The target is an antibiotic biosynthesis monooxygenase from Bacteroidota, possibly one domain of a longer protein: MPSDHPFAVLYAFHVKPGLQDDFILSWTELTQLIYESEGSCGSRLHRSDDHLYIAYAAWPSRQLWVEASDGEQVKDDATEEALMAAREKMRECCSHIETLHTLETVTDLLE

The starting binder is an antibody Fv, with heavy chain (H:) and light chain (L:) each numbered straight through from its first residue: VH: EVKLHQSGAELVNPGASVKISCKAPGYTKILRRMEWVKQRPGHGLEWIGEINALRFIINYNEKFKDKATFTADTSSNTAYMQLSSLTSDDSAVYYCAKIYQGYWGQGTTVTVSS VL: DIELTQSPSSMYASLGERVTITCKASQDISNELNWFQQKPGKSPKTLIYHADNLADGVPSRFSGSGSGQDYSLIISSLEFEDMGIYYCLQLYSLPLTFGGGTKLELK

Every verdict on binding below is a forecast drawn from a modelled interface, and the structures are computed too; nothing here was measured.

The first design combined three edits to the starting Fv: H:Phe56→Leu and H:Ile58→Thr in CDR-H2, and L:Leu91→Tyr in CDR-L3. It is predicted to bind worse, so the starting Fv remained the running best. H:Phe56 had lain against the target's Arg87, Glu88 and Arg91, whereas leucine reached only Arg91, probably because it is smaller and lacks the aromatic ring. H:Thr58 kept the backbone pairing with the target's Ile97, and L:Tyr91 even added contact with Arg62, so neither shows an obvious fault.

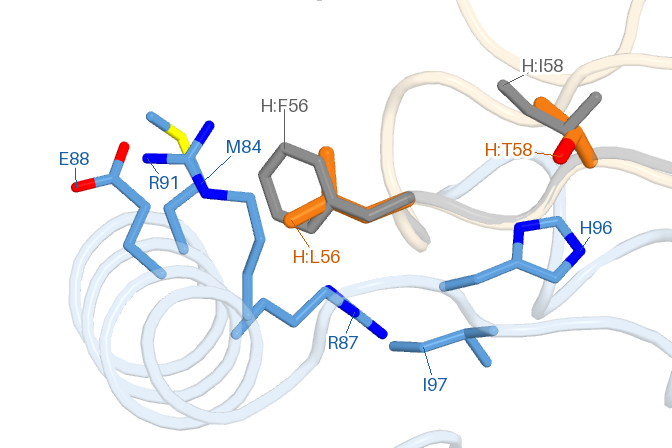
H:Phe56→Leu and H:Ile58→Thr near the target's Met84, Arg87, Glu88, Arg91, His96 and Ile97, with old side chains in gray, new ones in orange and target residues in blue. Here and below, any dashes link polar atoms that lie close in one sampled model; the text follows the consensus of the predictions, so the two can differ.

The next design carried H:Leu54→Phe and H:Asn59→Arg in CDR-H2 with H:Tyr100→Lys in CDR-H3. Its predicted binding is much weaker, and all three edits were dropped. In the running best, H:Leu54 made only light contact around the target's Ser69 to Gly71, Met84 and Arg87; H:Asn59 hydrogen-bonded to the backbone of Thr99; and H:Tyr100 rested on Val66. The model gave no reliable placement for the variant, so its new contacts can't be read. One plausible factor is lysine's charge beside nonpolar Val66, but the three edits can't be separated.

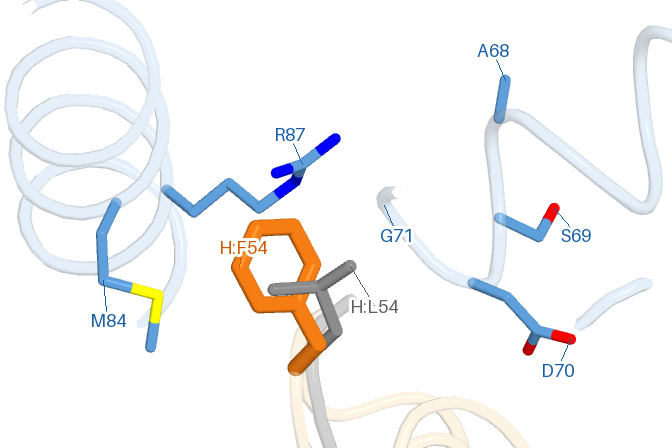
H:Leu54→Phe, laid onto the earlier design's pose, near the target's Ala68, Ser69, Asp70, Gly71, Met84 and Arg87.

H:Ile58→Val, H:Asn59→Asp and H:Tyr100→Leu were then tried together on the same running best. This design, too, is predicted to bind much worse and was not kept. H:Ile58 pairs with the target's Ile97 through its backbone, which valine should still allow in principle. Aspartate brings a negative charge close to the target's Glu98, a likely source of repulsion, though without a dependable pose this stays a guess.

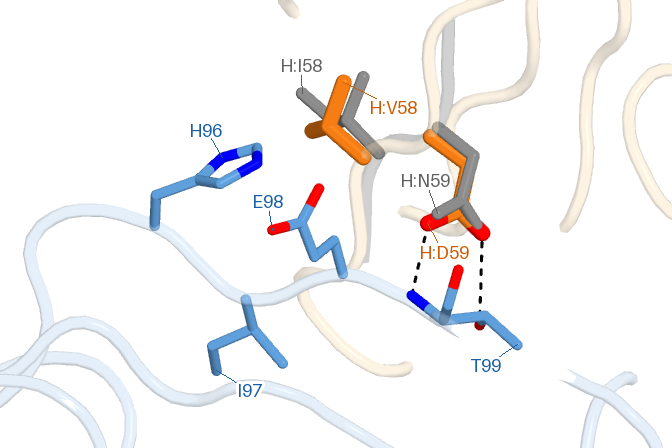
H:Asn59→Asp and H:Ile58→Val near the target's His96, Ile97, Glu98 and Thr99.

A single edit followed, H:Asn59→Leu. Predicted binding is much weaker, and this time the loss belongs to one position. H:Asn59's side chain had touched Thr99 and hydrogen-bonded to its backbone. Leucine's side chain cannot form hydrogen bonds, which probably explains much of the drop. The edit was discarded.

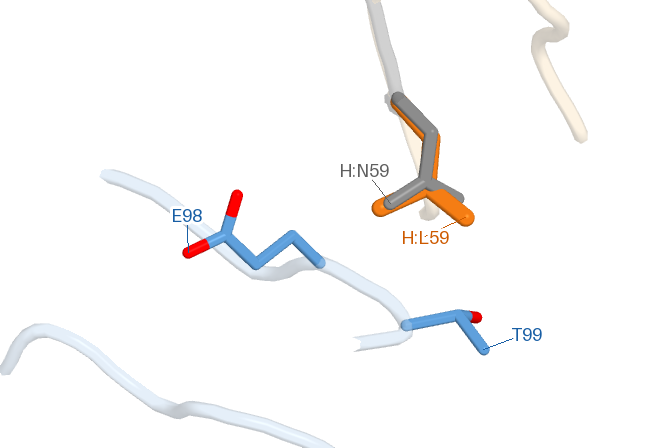
H:Asn59→Leu, laid onto the earlier design's pose, near the target's Glu98 and Thr99.

H:Arg55→Gln and H:Ile58→Pro, both in CDR-H2, were joined by L:Tyr92→His in CDR-L3. The design is predicted to bind much worse, leaving the running best unchanged. H:Arg55 had sat against the target's Arg87 despite their like charges, and L:Tyr92 had bonded to Arg62, Thr102 and Glu104. Proline is the likeliest culprit, since it has no backbone N–H to offer and H:Ile58 relies on backbone pairing with Ile97. The other two edits may have contributed.

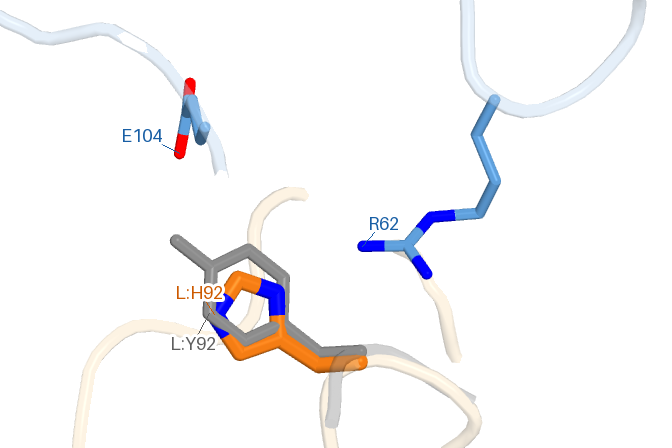
L:Tyr92→His, laid onto the earlier design's pose, near the target's Arg62 and Glu104.

H:Arg33→Tyr, in CDR-H1, was tested alone. Predicted binding again fell by a large margin, and arginine was retained. It had lain against the target's Trp65 and hydrogen-bonded to Ser69, with acidic Asp70 close by. Tyrosine is aromatic and can still hydrogen-bond, but it has no positive charge, and that is probably what was missed.

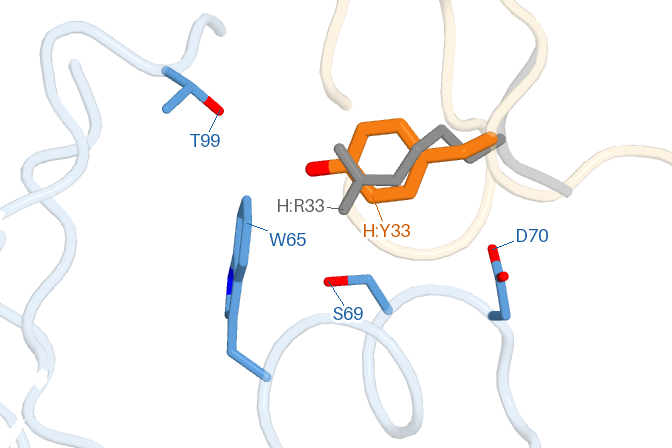
H:Arg33→Tyr, laid onto the earlier design's pose, near the target's Trp65, Ser69, Asp70 and Thr99.

Three neighbours in CDR-L3 changed next: L:Leu91→Pro, L:Tyr92→Lys and L:Ser93→Gly. The design is predicted to bind worse than the running best and went no further. L:Pro91 lost its backbone hydrogen bond to Arg62. L:Lys92 gained a salt bridge with Glu104 but gave up its own backbone bond to Arg62, possibly because its positive charge is poorly placed beside that arginine. L:Ser93 had touched Thr102 only lightly, so its loss probably mattered little.

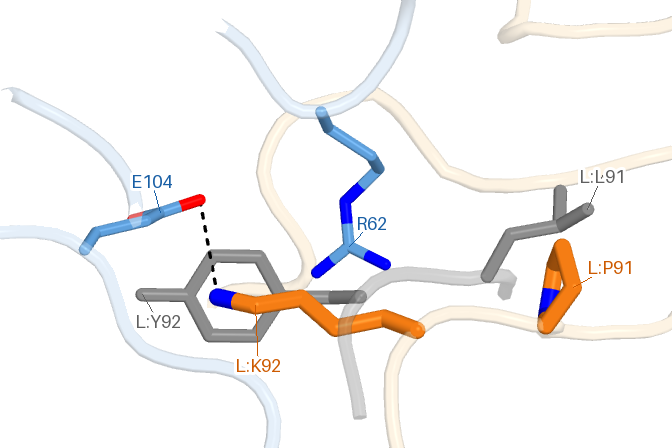
L:Tyr92→Lys and L:Leu91→Pro near the target's Arg62 and Glu104.

H:Leu54→Tyr, H:Tyr100→Phe and L:Ser93→Tyr made up the following design. It is predicted to bind worse, and the running best stood. That is surprising on contacts alone: H:Tyr54 gained hydrogen bonds to the target's Glu38 and Lys75, H:Phe100 still covered Val66, and H:Arg33 formed a salt bridge with Asp70. Against this, H:Arg55 lost its contact with Arg87 and H:Arg33 its bond to Ser69. The contacts don't settle which edit did the harm.

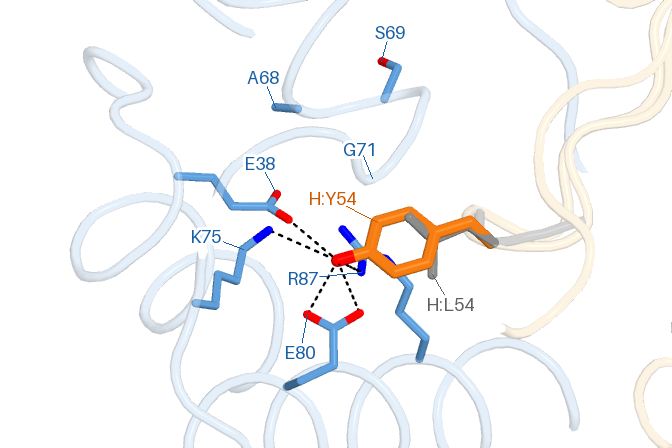
H:Leu54→Tyr near the target's Glu38, Ala68, Ser69, Gly71, Lys75, Glu80 and Arg87.

H:Gln101→Asn in CDR-H3, L:Ser30→Ala in CDR-L1 and L:Tyr92→Phe in CDR-L3 came together. Predicted binding is weaker, and none was carried forward. H:Asn101 kept the hydrogen bond to Asp70. On the light chain, both L:Ser30 and L:Tyr92 had hydrogen-bonded to the target's Glu104, and neither replacement has a hydroxyl to do so. Losing both bonds is a reasonable explanation, though the shares can't be divided.

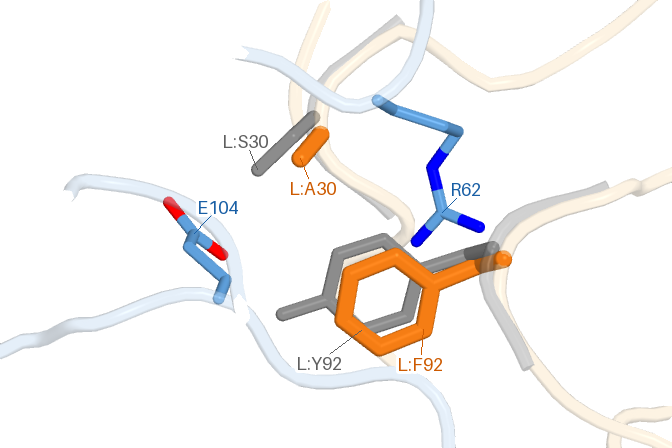
L:Tyr92→Phe and L:Ser30→Ala near the target's Arg62 and Glu104.

The same Glu104 region was altered again by L:Ser30→Pro and L:Tyr92→His, alongside H:Ile58→Val. This design is predicted to bind much worse, and the running best was untouched. Proline's side chain cannot hydrogen-bond to Glu104 as serine's did, which may account for part of the loss. With no trustworthy pose, the effects of histidine and valine stay unresolved.

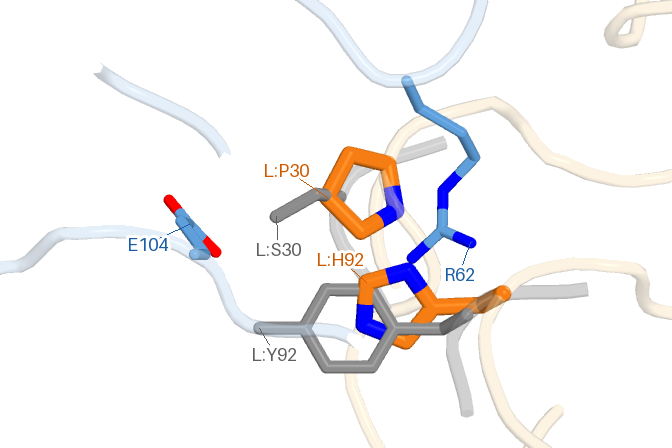
L:Tyr92→His and L:Ser30→Pro near the target's Arg62 and Glu104.

H:Leu31→Gly, in CDR-H1, stood alone. Predicted binding is about the same, so the edit was not adopted. Neither residue had a steady contact with the target. Nearby, H:Lys29 lost some contact with Glu80 and H:Ile30 lost its contact with Met84, while H:Leu54 moved against Arg87. The even result suggests that those CDR-H1 contacts contribute little.

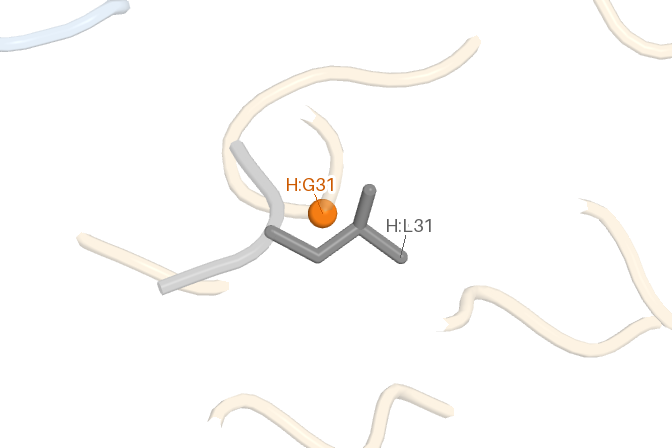
H:Leu31→Gly, with no target residue close enough to be drawn.

L:Glu32→Gly, in CDR-L1, was another single edit. It is predicted to bind much worse, and glutamate stayed. L:Glu32 had formed a salt bridge with the target's Arg62. Glycine has no side chain to carry a charge, so losing that attraction is the probable cause.

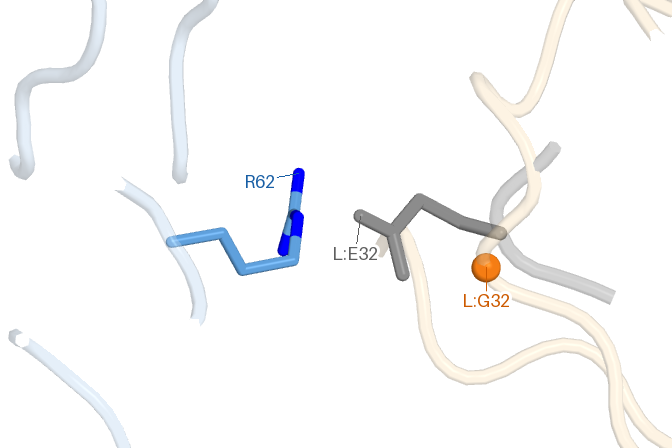
L:Glu32→Gly near the target's Arg62.

H:Ile30→Ser, in CDR-H1, was likewise tried by itself. It is predicted to bind better, and it became the new running best. The serine gave up isoleucine's contact with Met84 and made no steady one of its own. Meanwhile H:Arg33 exchanged its bond to Ser69 for one to the backbone of Val66 and a salt bridge with Asp70. That salt bridge may help, but it also appeared in two weaker designs, so the contacts explain the gain only in part.

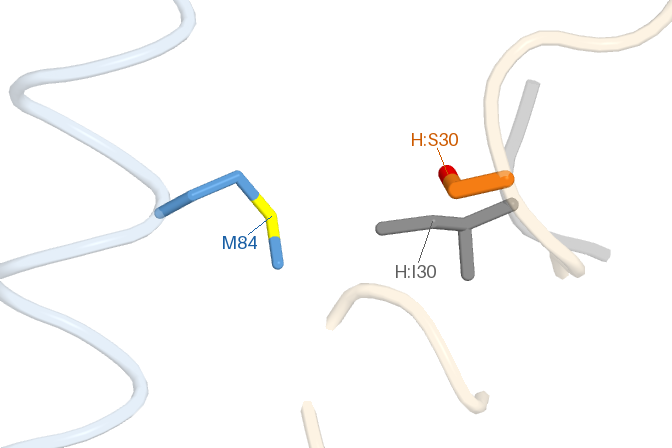
H:Ile30→Ser near the target's Met84.

On this new running best, H:Leu54→Gln and H:Arg55→Val in CDR-H2 were combined with L:Leu94→Asn in CDR-L3. Predicted binding is much weaker, and H:Ser30 alone was carried on. H:Gln54 and H:Val55 both touched Arg87, but L:Asn94 lost the contact that L:Leu94 had made with Thr99. Swapping a nonpolar side chain for a polar one may have cost something there, though the trio can't be untangled.

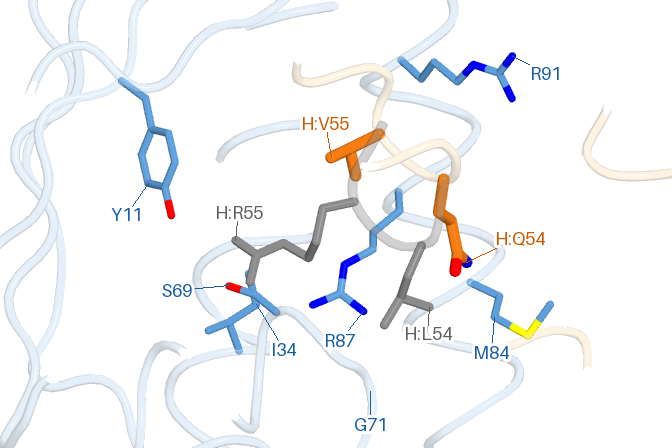
H:Arg55→Val and H:Leu54→Gln near the target's Tyr11, Ile34, Ser69, Gly71, Met84, Arg87 and Arg91.

L:Leu96→Trp, in CDR-L3, was tested singly. The design is predicted to bind about as well as the running best, and the edit was not kept. Leucine had no steady contact, and the larger tryptophan only grazed Arg62 and Thr102. Such light contact fits a result with no clear change.

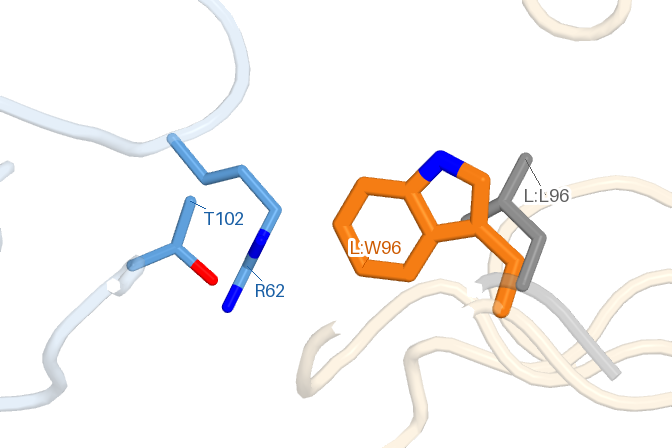
L:Leu96→Trp near the target's Arg62 and Thr102.

H:Arg32→Gly in CDR-H1, H:Arg55→Glu in CDR-H2 and L:Leu91→Ile in CDR-L3 formed the next design. It is predicted to bind better, and all three edits joined H:Ser30 in the running best. H:Arg55 had faced Arg87 with the same charge; H:Glu55 formed a salt bridge with it instead, probably a real advantage. H:Gly32 gave up a hydrogen bond to the backbone of Asp70, while L:Ile91 made a backbone hydrogen bond to Arg62. The credit remains shared.

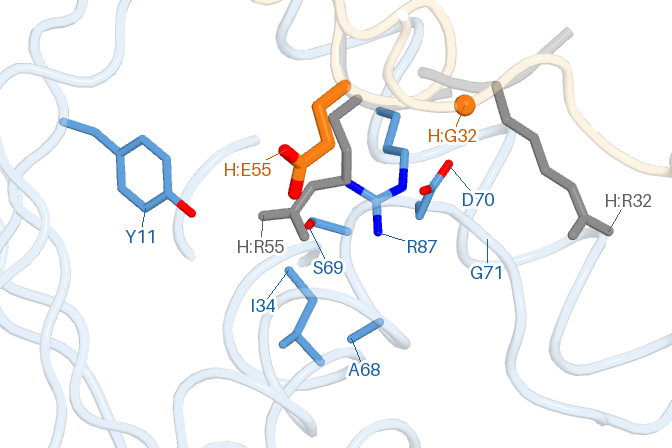
H:Arg55→Glu and H:Arg32→Gly near the target's Tyr11, Ile34, Ala68, Ser69, Asp70, Gly71 and Arg87.

H:Leu54→Arg, H:Tyr100→His and L:Leu96→Trp were then added together. Predicted binding is stronger again, and all three were carried forward. H:Arg54 formed salt bridges with the target's Glu38 and Glu80, an attraction leucine could not offer, although Lys75 and Arg87 place like charges nearby. H:Lys29 lost its own salt bridge with Glu80. H:His100 still rested on Val66, and L:Trp96 again made only slight contact. The arginine is the likeliest contributor, but it was not isolated.

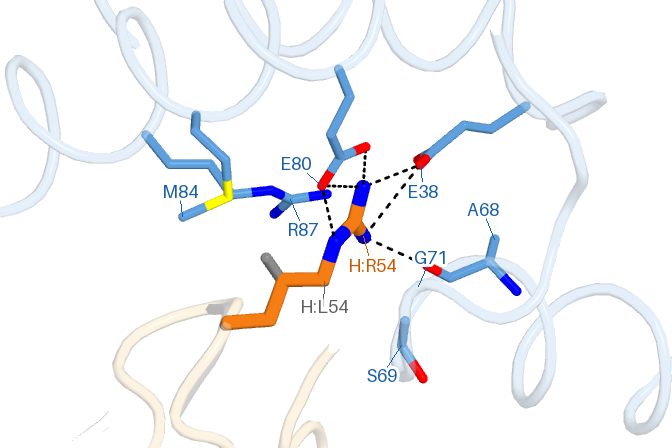
H:Leu54→Arg near the target's Glu38, Ala68, Ser69, Gly71, Glu80, Met84 and Arg87.

That last design is the overall best, and is predicted to bind far better than the starting Fv. It carries H:Ser30, H:Gly32, H:Arg54, H:Glu55, H:His100, L:Ile91 and L:Trp96: VH: EVKLHQSGAELVNPGASVKISCKAPGYTKSLGRMEWVKQRPGHGLEWIGEINAREFIINYNEKFKDKATFTADTSSNTAYMQLSSLTSDDSAVYYCAKIHQGYWGQGTTVTVSS VL: DIELTQSPSSMYASLGERVTITCKASQDISNELNWFQQKPGKSPKTLIYHADNLADGVPSRFSGSGSGQDYSLIISSLEFEDMGIYYCLQIYSLPWTFGGGTKLELK

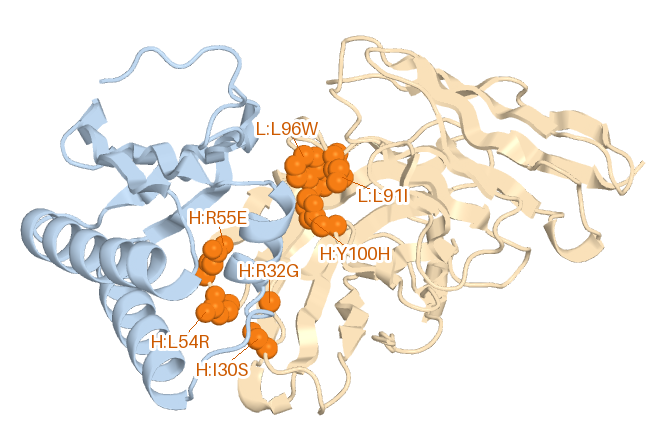
The whole final complex, with the target in pale blue, the binder in pale orange and the side chains that differ from the start shown as orange spheres.

What this target wants, as far as the predictions go, is charge matched to charge, held in place by a few exact hydrogen bonds. The clearest evidence comes from single edits. They favor arginine at H:33, facing Trp65, Ser69 and Asp70; glutamate at L:32, opposite Arg62; and asparagine at H:59, bonded to the backbone of Thr99. They also favor serine over isoleucine at H:30, and show little preference at H:31 or L:96.

Other lessons rest on combined edits and are less certain. At H:54, the predictions favor a positive side chain that reaches Glu38 and Glu80; phenylalanine, tyrosine and glutamine all appeared in weaker designs. At H:55, they favor a negative one against Arg87, since neutral glutamine and valine fared poorly. An aromatic residue at H:56 and a tyrosine at L:92 look worth keeping, as does serine at L:30, which bonds to Glu104. H:58 is best left as isoleucine, and proline is a particular risk there. H:100 accepted histidine over Val66, while lysine and leucine came with large losses. What to avoid, then, is removing a charge that already has its partner, placing like charges together without compensation, or trading a bonded polar side chain for one that cannot bond.